The starting design is a nanobody set against a Tobe domain protein from Bacteroidota.

Target: MNKVEGKIKTIQVQAKLSLLTVEVDTILIEVVVIDTPETSTYLKVGCPIQLMFKEIEVIIGKGNERSNSLENKINGTLKSIQHGDLFSKIIVATAIGELTSIISFHMAIELELKPEDKIMAMIKSTDIMLSA

Starting nanobody: QVKLQESGGGLVQPGESLTLSCAVSVRLSRFKLAGWYRQAPGKQREMVASIYRDGYAYYLDSVKGRFTVSRDNTKNTVKLQMNSLKPEDTAIYYCNAYLIRSGDLYKYWGQGTQVTVSS

Modelled complex:
């Protein structure tokens, strides 16, 4: 489980959904939640918040690939990789800290992922959970 | 037909060294990753050491610093130098290699060679 600390910067509401931008160090992270300021008191600008997302929900792109619909794209450097039979566990150094990704062994080999590779960690805005 | 053939296994005393060799019947440079797995009785097969075609190598933590994997793309061989052998290293060692073609992963395995480190 990846965990990062941030502060809610903007809130936009449509029906029962809220679209947030959360400031984490120098990066804005987009989050979509099924909640509104009227139903949850923590949903207000300036509120400190913890972002949480699963390691399997962190997608890895090699280089600076941006042509996809993943809302959160965070540049990083591959710090380490551990290969299992089916899965590879990857640690990425980023401006928001170390992130962990779990991908298939097949894809890790196809991408030829190695320490020191410049990579992009990508997380869908609906895959991020909040804890106040 | 892709064939992998291991050699160099045997019975040794603790602290001794062995070199395993794997002959590959086709151009080794076609394989993105090649290396060695091992399986001890009653245990799951585990990756011991693997090496990309550009020479970058990965090692199981318990063998790091004692084992060295290498590949020679001109001789089509993959080698495992095993130093400071321990009884825990006793296993069947398998050469393997991975080919990516048209987005598919193809796995190739040798027959295995026994390494026994006496206790």
């Amino acid at each position: 489980m990846n965990k990062v600390e941030g502060k809610i910067k903007t809130i936009q509401v449509q029906a029962k959904l809220s679209l947030l931008t959360v400031e984490v160090d120098t990066i804005l992270i987009e989050v979509v939640v099924i909640d509104t300021p009227e139903t949850s008191t923590y949903l207000k600008v300036g509120c400190p918040i913890q972002l949480m997302f699963k390691e399997i929900e962190v997608i890895i792109g090699k280089g600076n690939e941006r042509s996809n619909s993943l809302e959160n794209k965070i540049n990083g450097t591959l710090k380490s990789i551990q290969h299992g039979d089916l899965f590879s566990k990857i640690i990425v150094a980023t401006a928001i800290g170390e992130l962990t990704s779990i991908i298939s062994f097949h894809m890790a080999i196809e991408l030829e992922l190695k320490p020191e590779d410049k990579i992009m960690a990508m997380i869908k805005s609906t895959d991020i959970m909040l804890s106040a | 037909q892709v064939k992998l053939q291991e050699s160099g296994g045997g019975l040794v005393q603790p602290g001794e060294s062995l070199t395993l060799s794997c002959a590959v019947s086709v151009r080794l440079s076609r394989f993105k990753l090649a290396g060695w797995y091992r399986q001890a009785p009653g245990k799951q097969r585990e990756m011991v050491a693997s090496i990309y075609r550009d020479g970058y190598a990965y090692y199981l933590d318990s063998v790091k610093g004692r084992f060295t994997v290498s590949r020679d793309n001109t001789k089509n061989t993959v080698k495992l130098q095993m130093n400071s052998l321990k009884p825990e290293d006793t296993a069947i060692y398998y050469c393997n290699a991975y080919l990516i073609r048209s987005g598919d992963l193809y796995k190739y395995w040798g027959q295995g060679t026994q390494v026994t480190v006496s206790s």

Every structure and effect on binding here is computed, not measured. Numbering is sequential along each chain, without antibody conventions.

The binder's CDR1 and CDR3 loops lie against a target helix carrying Phe105, His106, Ile109 and Glu110. CDR2 reaches the target's following loop, Glu112 to Pro115, and a strand bearing Ile81 and His83.

## Round 1: Positions 52 and 54

Problem: In CDR2, Tyr52 touches target Ile109, Glu112 and Lys114 and hydrogen-bonds to Leu113's backbone, while Asp54 pairs with target Lys114. What do Tyr52→Phe and Asp54→Lys do?

Solution: They are expected to enhance affinity, and this becomes the working design. Phe52 keeps the Ile109 and Glu112 contacts without the hydrogen bond, and Lys54 forms a salt bridge with Glu112. Positive charge may suit this acidic spot, though neither swap is isolated.

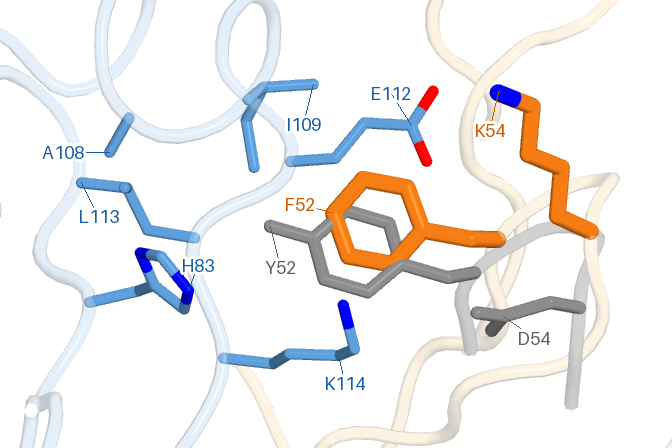
Tyr52→Phe and Asp54→Lys near target Ile109, Glu112 and Lys114, with old side chains gray, new ones orange and target residues blue. In every panel, a dashed line is a polar contact in that particular model; a bond that most other predictions lack is treated as absent in the text.

## Round 2: Positions 52 and 105

Problem: Phe52 rests on target Ile109 and Glu112, and CDR3's Leu105 on target Phe105 and His106. How do Phe52→Arg and Leu105→Val fare?

Solution: The pair is expected to reduce affinity sharply and is dropped. No reliable placement emerges, so contacts cannot explain why.

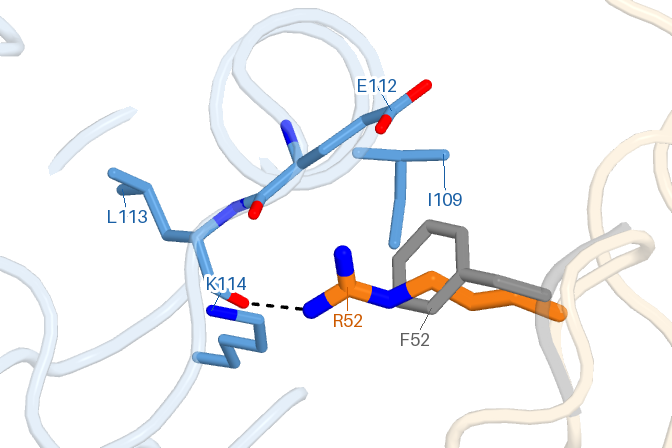
Phe52→Arg with target Ile109 and Glu112.

## Round 3: Position 107

Problem: CDR3's Lys107 has no steady target partner. Does Lys107→Arg matter?

Solution: Predicted affinity is about unchanged, and lysine stays. Arginine only grazes target Asp85 and Phe105, probably too lightly to count.

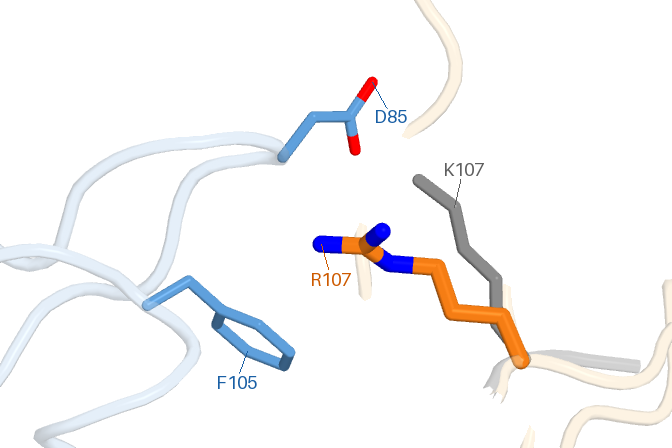
Lys107→Arg with target Asp85 and Phe105.

## Round 4: Positions 52 and 100

Problem: CDR3's Ile100 lies against target Ile109 and Glu110, and Phe52 against Ile109 and Glu112. What about Phe52→Arg with Ile100→Ser?

Solution: This is expected to reduce affinity, so neither is kept. Arg52 hydrogen-bonds to the target backbone at Glu112 and Leu113, Ser100 bonds to Glu110, and binder Lys32 shifts its salt bridge from Glu112 to Glu110. Here the polar bonds may not repay the lost packing on Ile109.

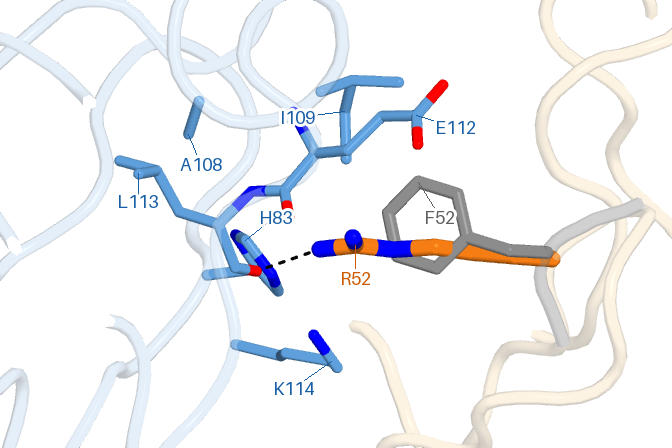
Phe52→Arg with target Ile109, Glu112 and Leu113.

## Round 5: Positions 52 and 107

Problem: Phe52 still touches target Ile109 and Glu112, and Lys107 remains unpartnered. What if Phe52→Arg accompanies Lys107→Arg?

Solution: Reduced affinity is expected, and the working design stands. Arg52 repeats its backbone bonds and Arg107 bonds to target Asp85's backbone, but binder Ile100 leaves Ile109 and Lys32 loses its bond to Glu110's backbone. Since Lys107→Arg alone is neutral, Arg52 is the likelier liability in this setting.

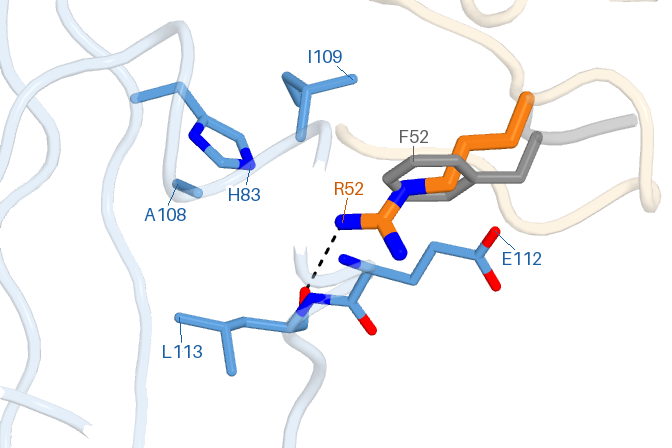
Phe52→Arg beside target Glu112 and Leu113.

## Round 6: Positions 57, 100 and 107

Problem: CDR2's Ala57, like Lys107, lacks steady contact, while Ile100 touches target Ile109 and Glu110. What follows from Ala57→Leu, Ile100→Ser and Lys107→Arg?

Solution: Together they are expected to enhance affinity, and all carry forward. Ser100 hydrogen-bonds to Glu110. Arg107 lies on target Phe105 and holds Asp85 by a salt bridge and a backbone bond, while Leu57 finds no partner.

Elsewhere, framework Tyr37 and Met47 gain bonds to the target backbone at Gly84 and His83, respectively. Binder Lys32 moves its salt bridge to Glu110, and Phe52 leaves Glu112. Better anchoring around Asp85 may explain the gain, but no single swap earns the credit.

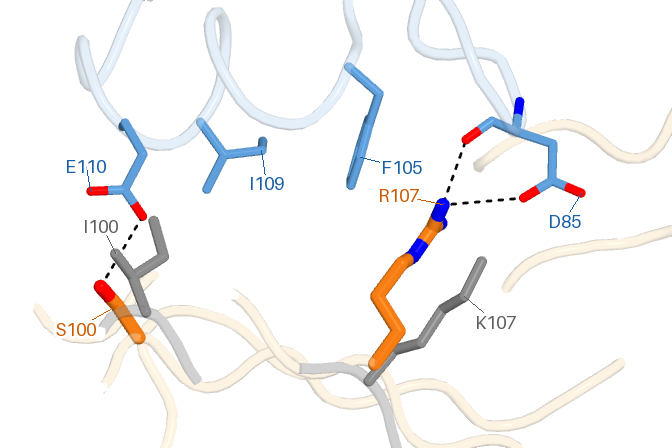
Ile100→Ser and Lys107→Arg with target Asp85, Phe105, Ile109 and Glu110.

## Round 7: Positions 52, 104 and 107

Problem: Phe52 touches target Ile109, Arg107 holds target Asp85 and Phe105, and CDR3's Asp104 has no steady partner. How do Phe52→Tyr, Asp104→Thr and Arg107→Lys fare?

Solution: A large reduction in affinity is expected, and all are discarded. The complex has no dependable arrangement. Losing arginine's grip on Asp85 is one possible cause.

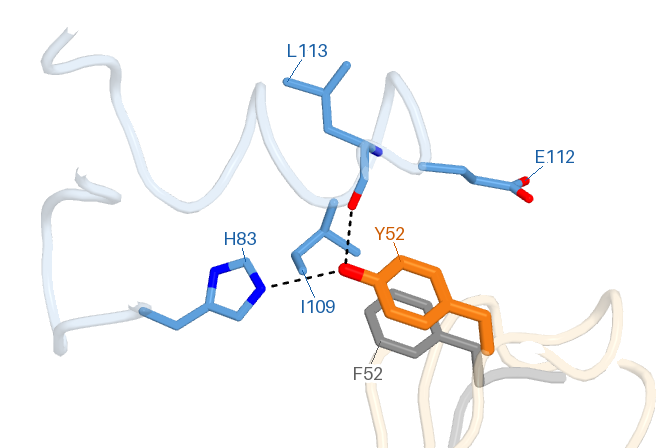
Phe52→Tyr with target His83, Ile109 and Glu112.

## Round 8: Position 52

Problem: With Phe52 now touching only target Ile109, what does Phe52→Arg do alone?

Solution: This time it is expected to enhance affinity, and it joins the working design. Arg52 lies along target Glu112 and bonds to the backbone there and at Leu113. Framework Trp109 gains contact with target Asp85, while Lys54 loses its packing on Glu112 but keeps the salt bridge.

Arginine suits exposed backbone carbonyls, yet the same bonds appear in rounds 4 and 5. Its value therefore seems to depend on the surroundings established in round 6.

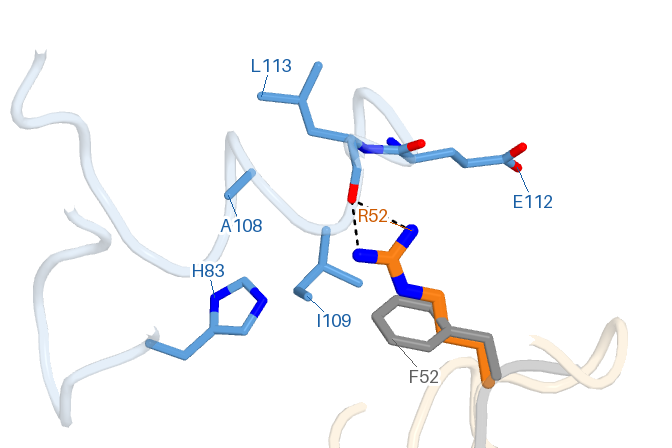
Phe52→Arg among target Ile109, Glu112 and Leu113.

## Round 9: Position 54

Problem: Lys54 pairs with target Glu112. What does Lys54→Ile bring?

Solution: The swap is expected to reduce affinity, so lysine remains. Isoleucine merely brushes Glu112, suggesting that the charge pairing matters.

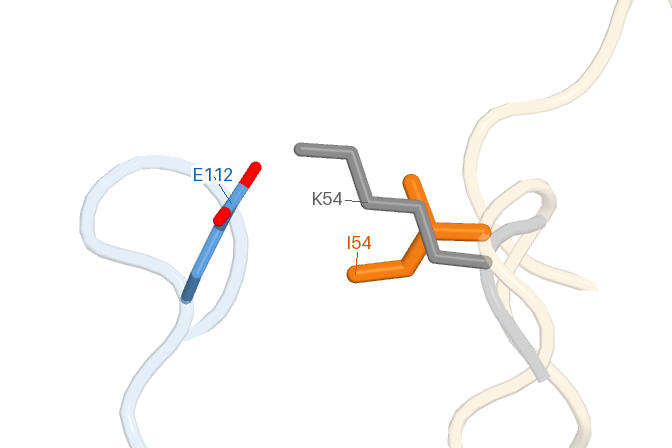
Lys54→Ile with target Glu112.

## Round 10: Three tyrosines

Problem: In CDR2, Tyr56 touches target Lys114, and Tyr58 touches Ile81 and His83, bonding to the latter's backbone. CDR3's Tyr98 spans target Phe105, His106, Ile109 and Glu110, hydrogen-bonding to that glutamate. What of Tyr56→Asn, Tyr58→Leu and Tyr98→Phe?

Solution: They are expected to reduce affinity greatly, and the tyrosines stay. No convincing complex emerges. Lost rings or hydrogen bonds could be responsible, but the effects cannot be separated.

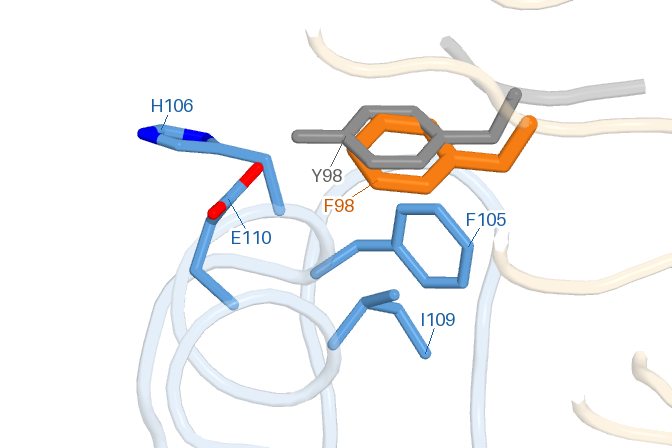
Tyr98→Phe with target Phe105, His106, Ile109 and Glu110.

## Round 11: Positions 32 and 33

Problem: In CDR1, Lys32 pairs with target Glu110 and Leu33 rests on target Ile109. What happens with Lys32→Ser and Leu33→Ser?

Solution: Expected affinity falls steeply, and both are rejected. Ser32 scarcely reaches Ile109, and Ser33 holds nothing steadily. Small, neutral serines probably replace neither the charge nor the hydrophobic bulk.

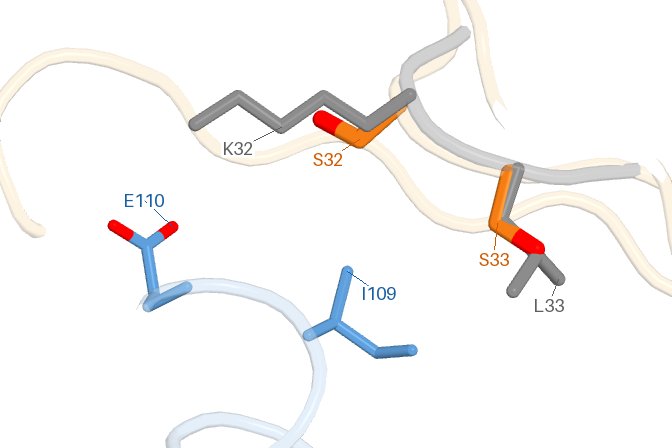
Lys32→Ser and Leu33→Ser with target Ile109 and Glu110.

## Round 12: Positions 52 and 98

Problem: Arg52 bonds to the target backbone at Glu112 and Leu113, and Tyr98 covers the helix. Where do Arg52→Ser and Tyr98→Gln lead?

Solution: These swaps are expected to reduce affinity markedly and are set aside. Without a trustworthy placement, we can only suspect that two anchors are weakened at once.

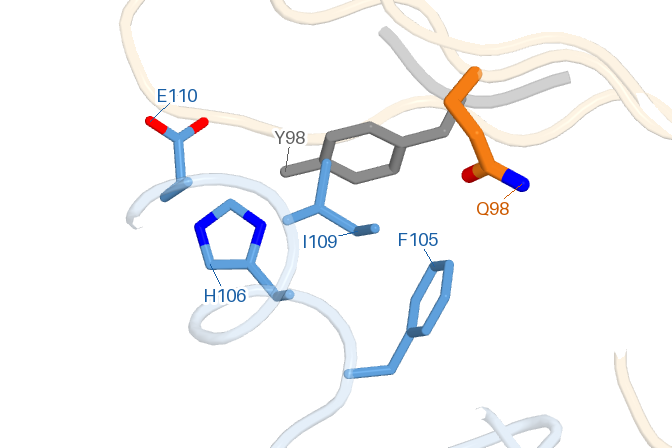
Tyr98→Gln with target Phe105, His106, Ile109 and Glu110.

## Round 13: Position 98

Problem: Tyr98 lies across the target helix and bonds to acidic Glu110. How does Tyr98→Arg compare?

Solution: By itself it is expected to reduce affinity severely, so tyrosine stays. The variant cannot be placed reliably. A flexible, charged chain is probably a poor substitute for a flat ring against target Phe105 and Ile109.

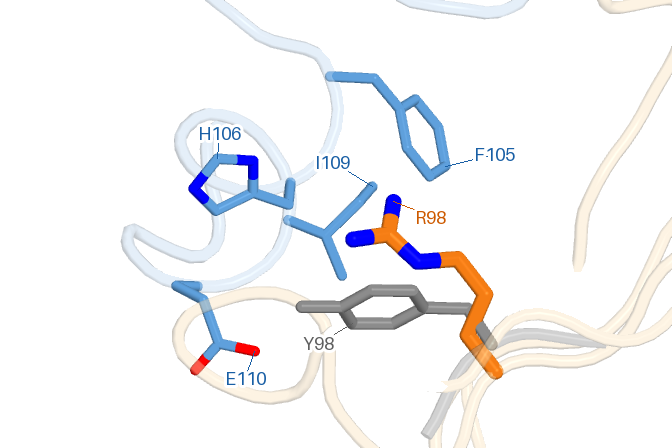
Tyr98→Arg, laid onto the earlier design's pose, with target Phe105, His106, Ile109 and Glu110.

## Round 14: Position 58

Problem: Tyr58 sits on target Ile81 and His83, bonding to His83's backbone. What does Tyr58→Leu do alone?

Solution: Much reduced affinity is expected, and the swap is dropped. Leucine touches target Ile81 and Pro115 but loses His83. Framework Met47 and Leu60 also lose target Phe105 and Gln82, respectively. Tyrosine's ring and hydrogen bond may seat this whole side of the binder.

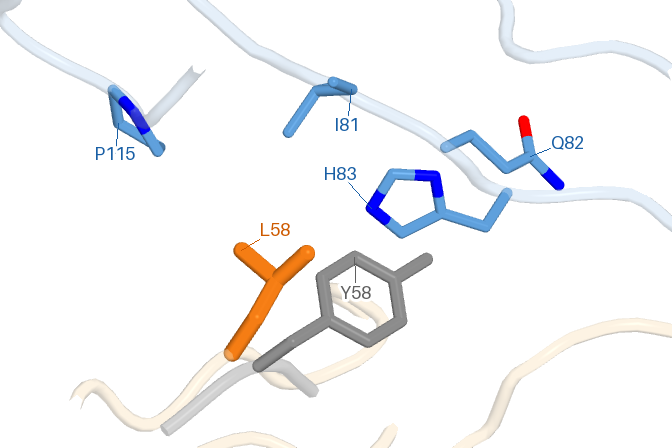
Tyr58→Leu with target Ile81, Gln82, His83 and Pro115.

## Round 15: Positions 52 and 54

Problem: Arg52 holds the target loop's backbone, and Lys54 its Glu112 side chain. What about Arg52→Ile with Lys54→Pro?

Solution: The combination is expected to reduce affinity and is not kept. Ile52 touches Glu112 without the backbone bonds, and Pro54 has no partner. Binder Lys32 abandons Glu110 and, like Arg53, pairs with Glu112, apparently without making up the loss.

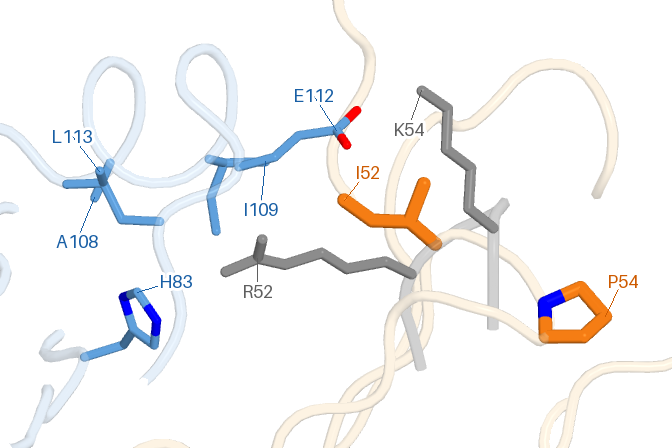
Arg52→Ile and Lys54→Pro with target Ile109, Glu112 and Leu113.

## Round 16: Position 105

Problem: Binder Leu105 leans on target His106. Does Lys-free serine, as Leu105→Ser, change anything?

Solution: Predicted affinity holds about level, and leucine stays. Serine just skims His106, and binder Tyr37, Tyr58 and Trp109 each lose some packing. Leucine's contact appears dispensable.

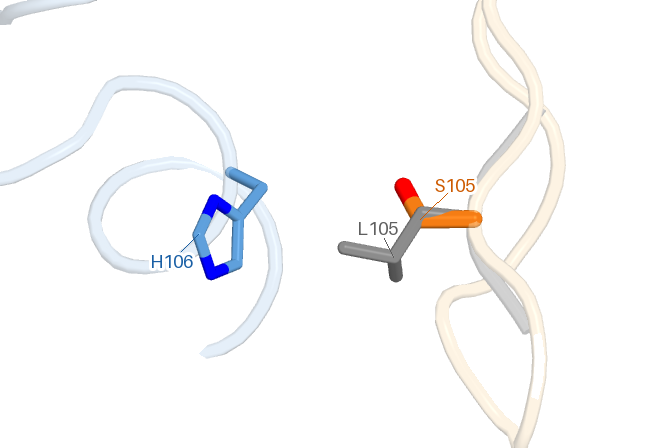
Leu105→Ser with target His106.

## What this target wants

The best design is that of round 8: QVKLQESGGGLVQPGESLTLSCAVSVRLSRFKLAGWYRQAPGKQREMVASIRRKGYLYYLDSVKGRFTVSRDNTKNTVKLQMNSLKPEDTAIYYCNAYLSRSGDLYRYWGQGTQVTVSS

It carries Tyr52→Arg, Asp54→Lys, Ala57→Leu, Ile100→Ser and Lys107→Arg. Together these are expected to enhance affinity greatly over the start, with moderate confidence in the modelled interface.

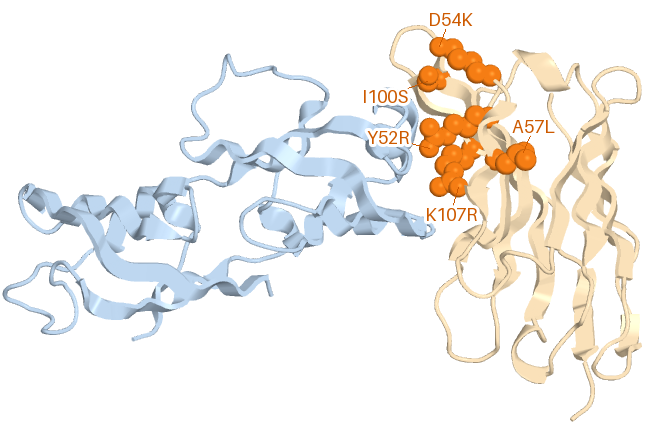
The final complex, with the target pale blue, the binder pale orange and side chains changed from the start as orange spheres.

The predictions favor two tyrosine anchors on the binder: Tyr98 across the target helix and Tyr58 on the strand. Around them they favor positive side chains facing target acids, with Lys32 at Glu110, Lys54 at Glu112, and Arg107 at Asp85. Hydrophobic Leu33 and small, polar Ser100 fit the helix, although their support, like that for Lys32 and Arg107, comes from combined swaps. Arg52 suits the target loop's backbone, but is favored only once Leu57, Ser100 and Arg107 are present.

Binder position 105 tolerates serine. The predictions argue against trading away either anchor ring, making position 54 hydrophobic, or shrinking positions 32 and 33 together.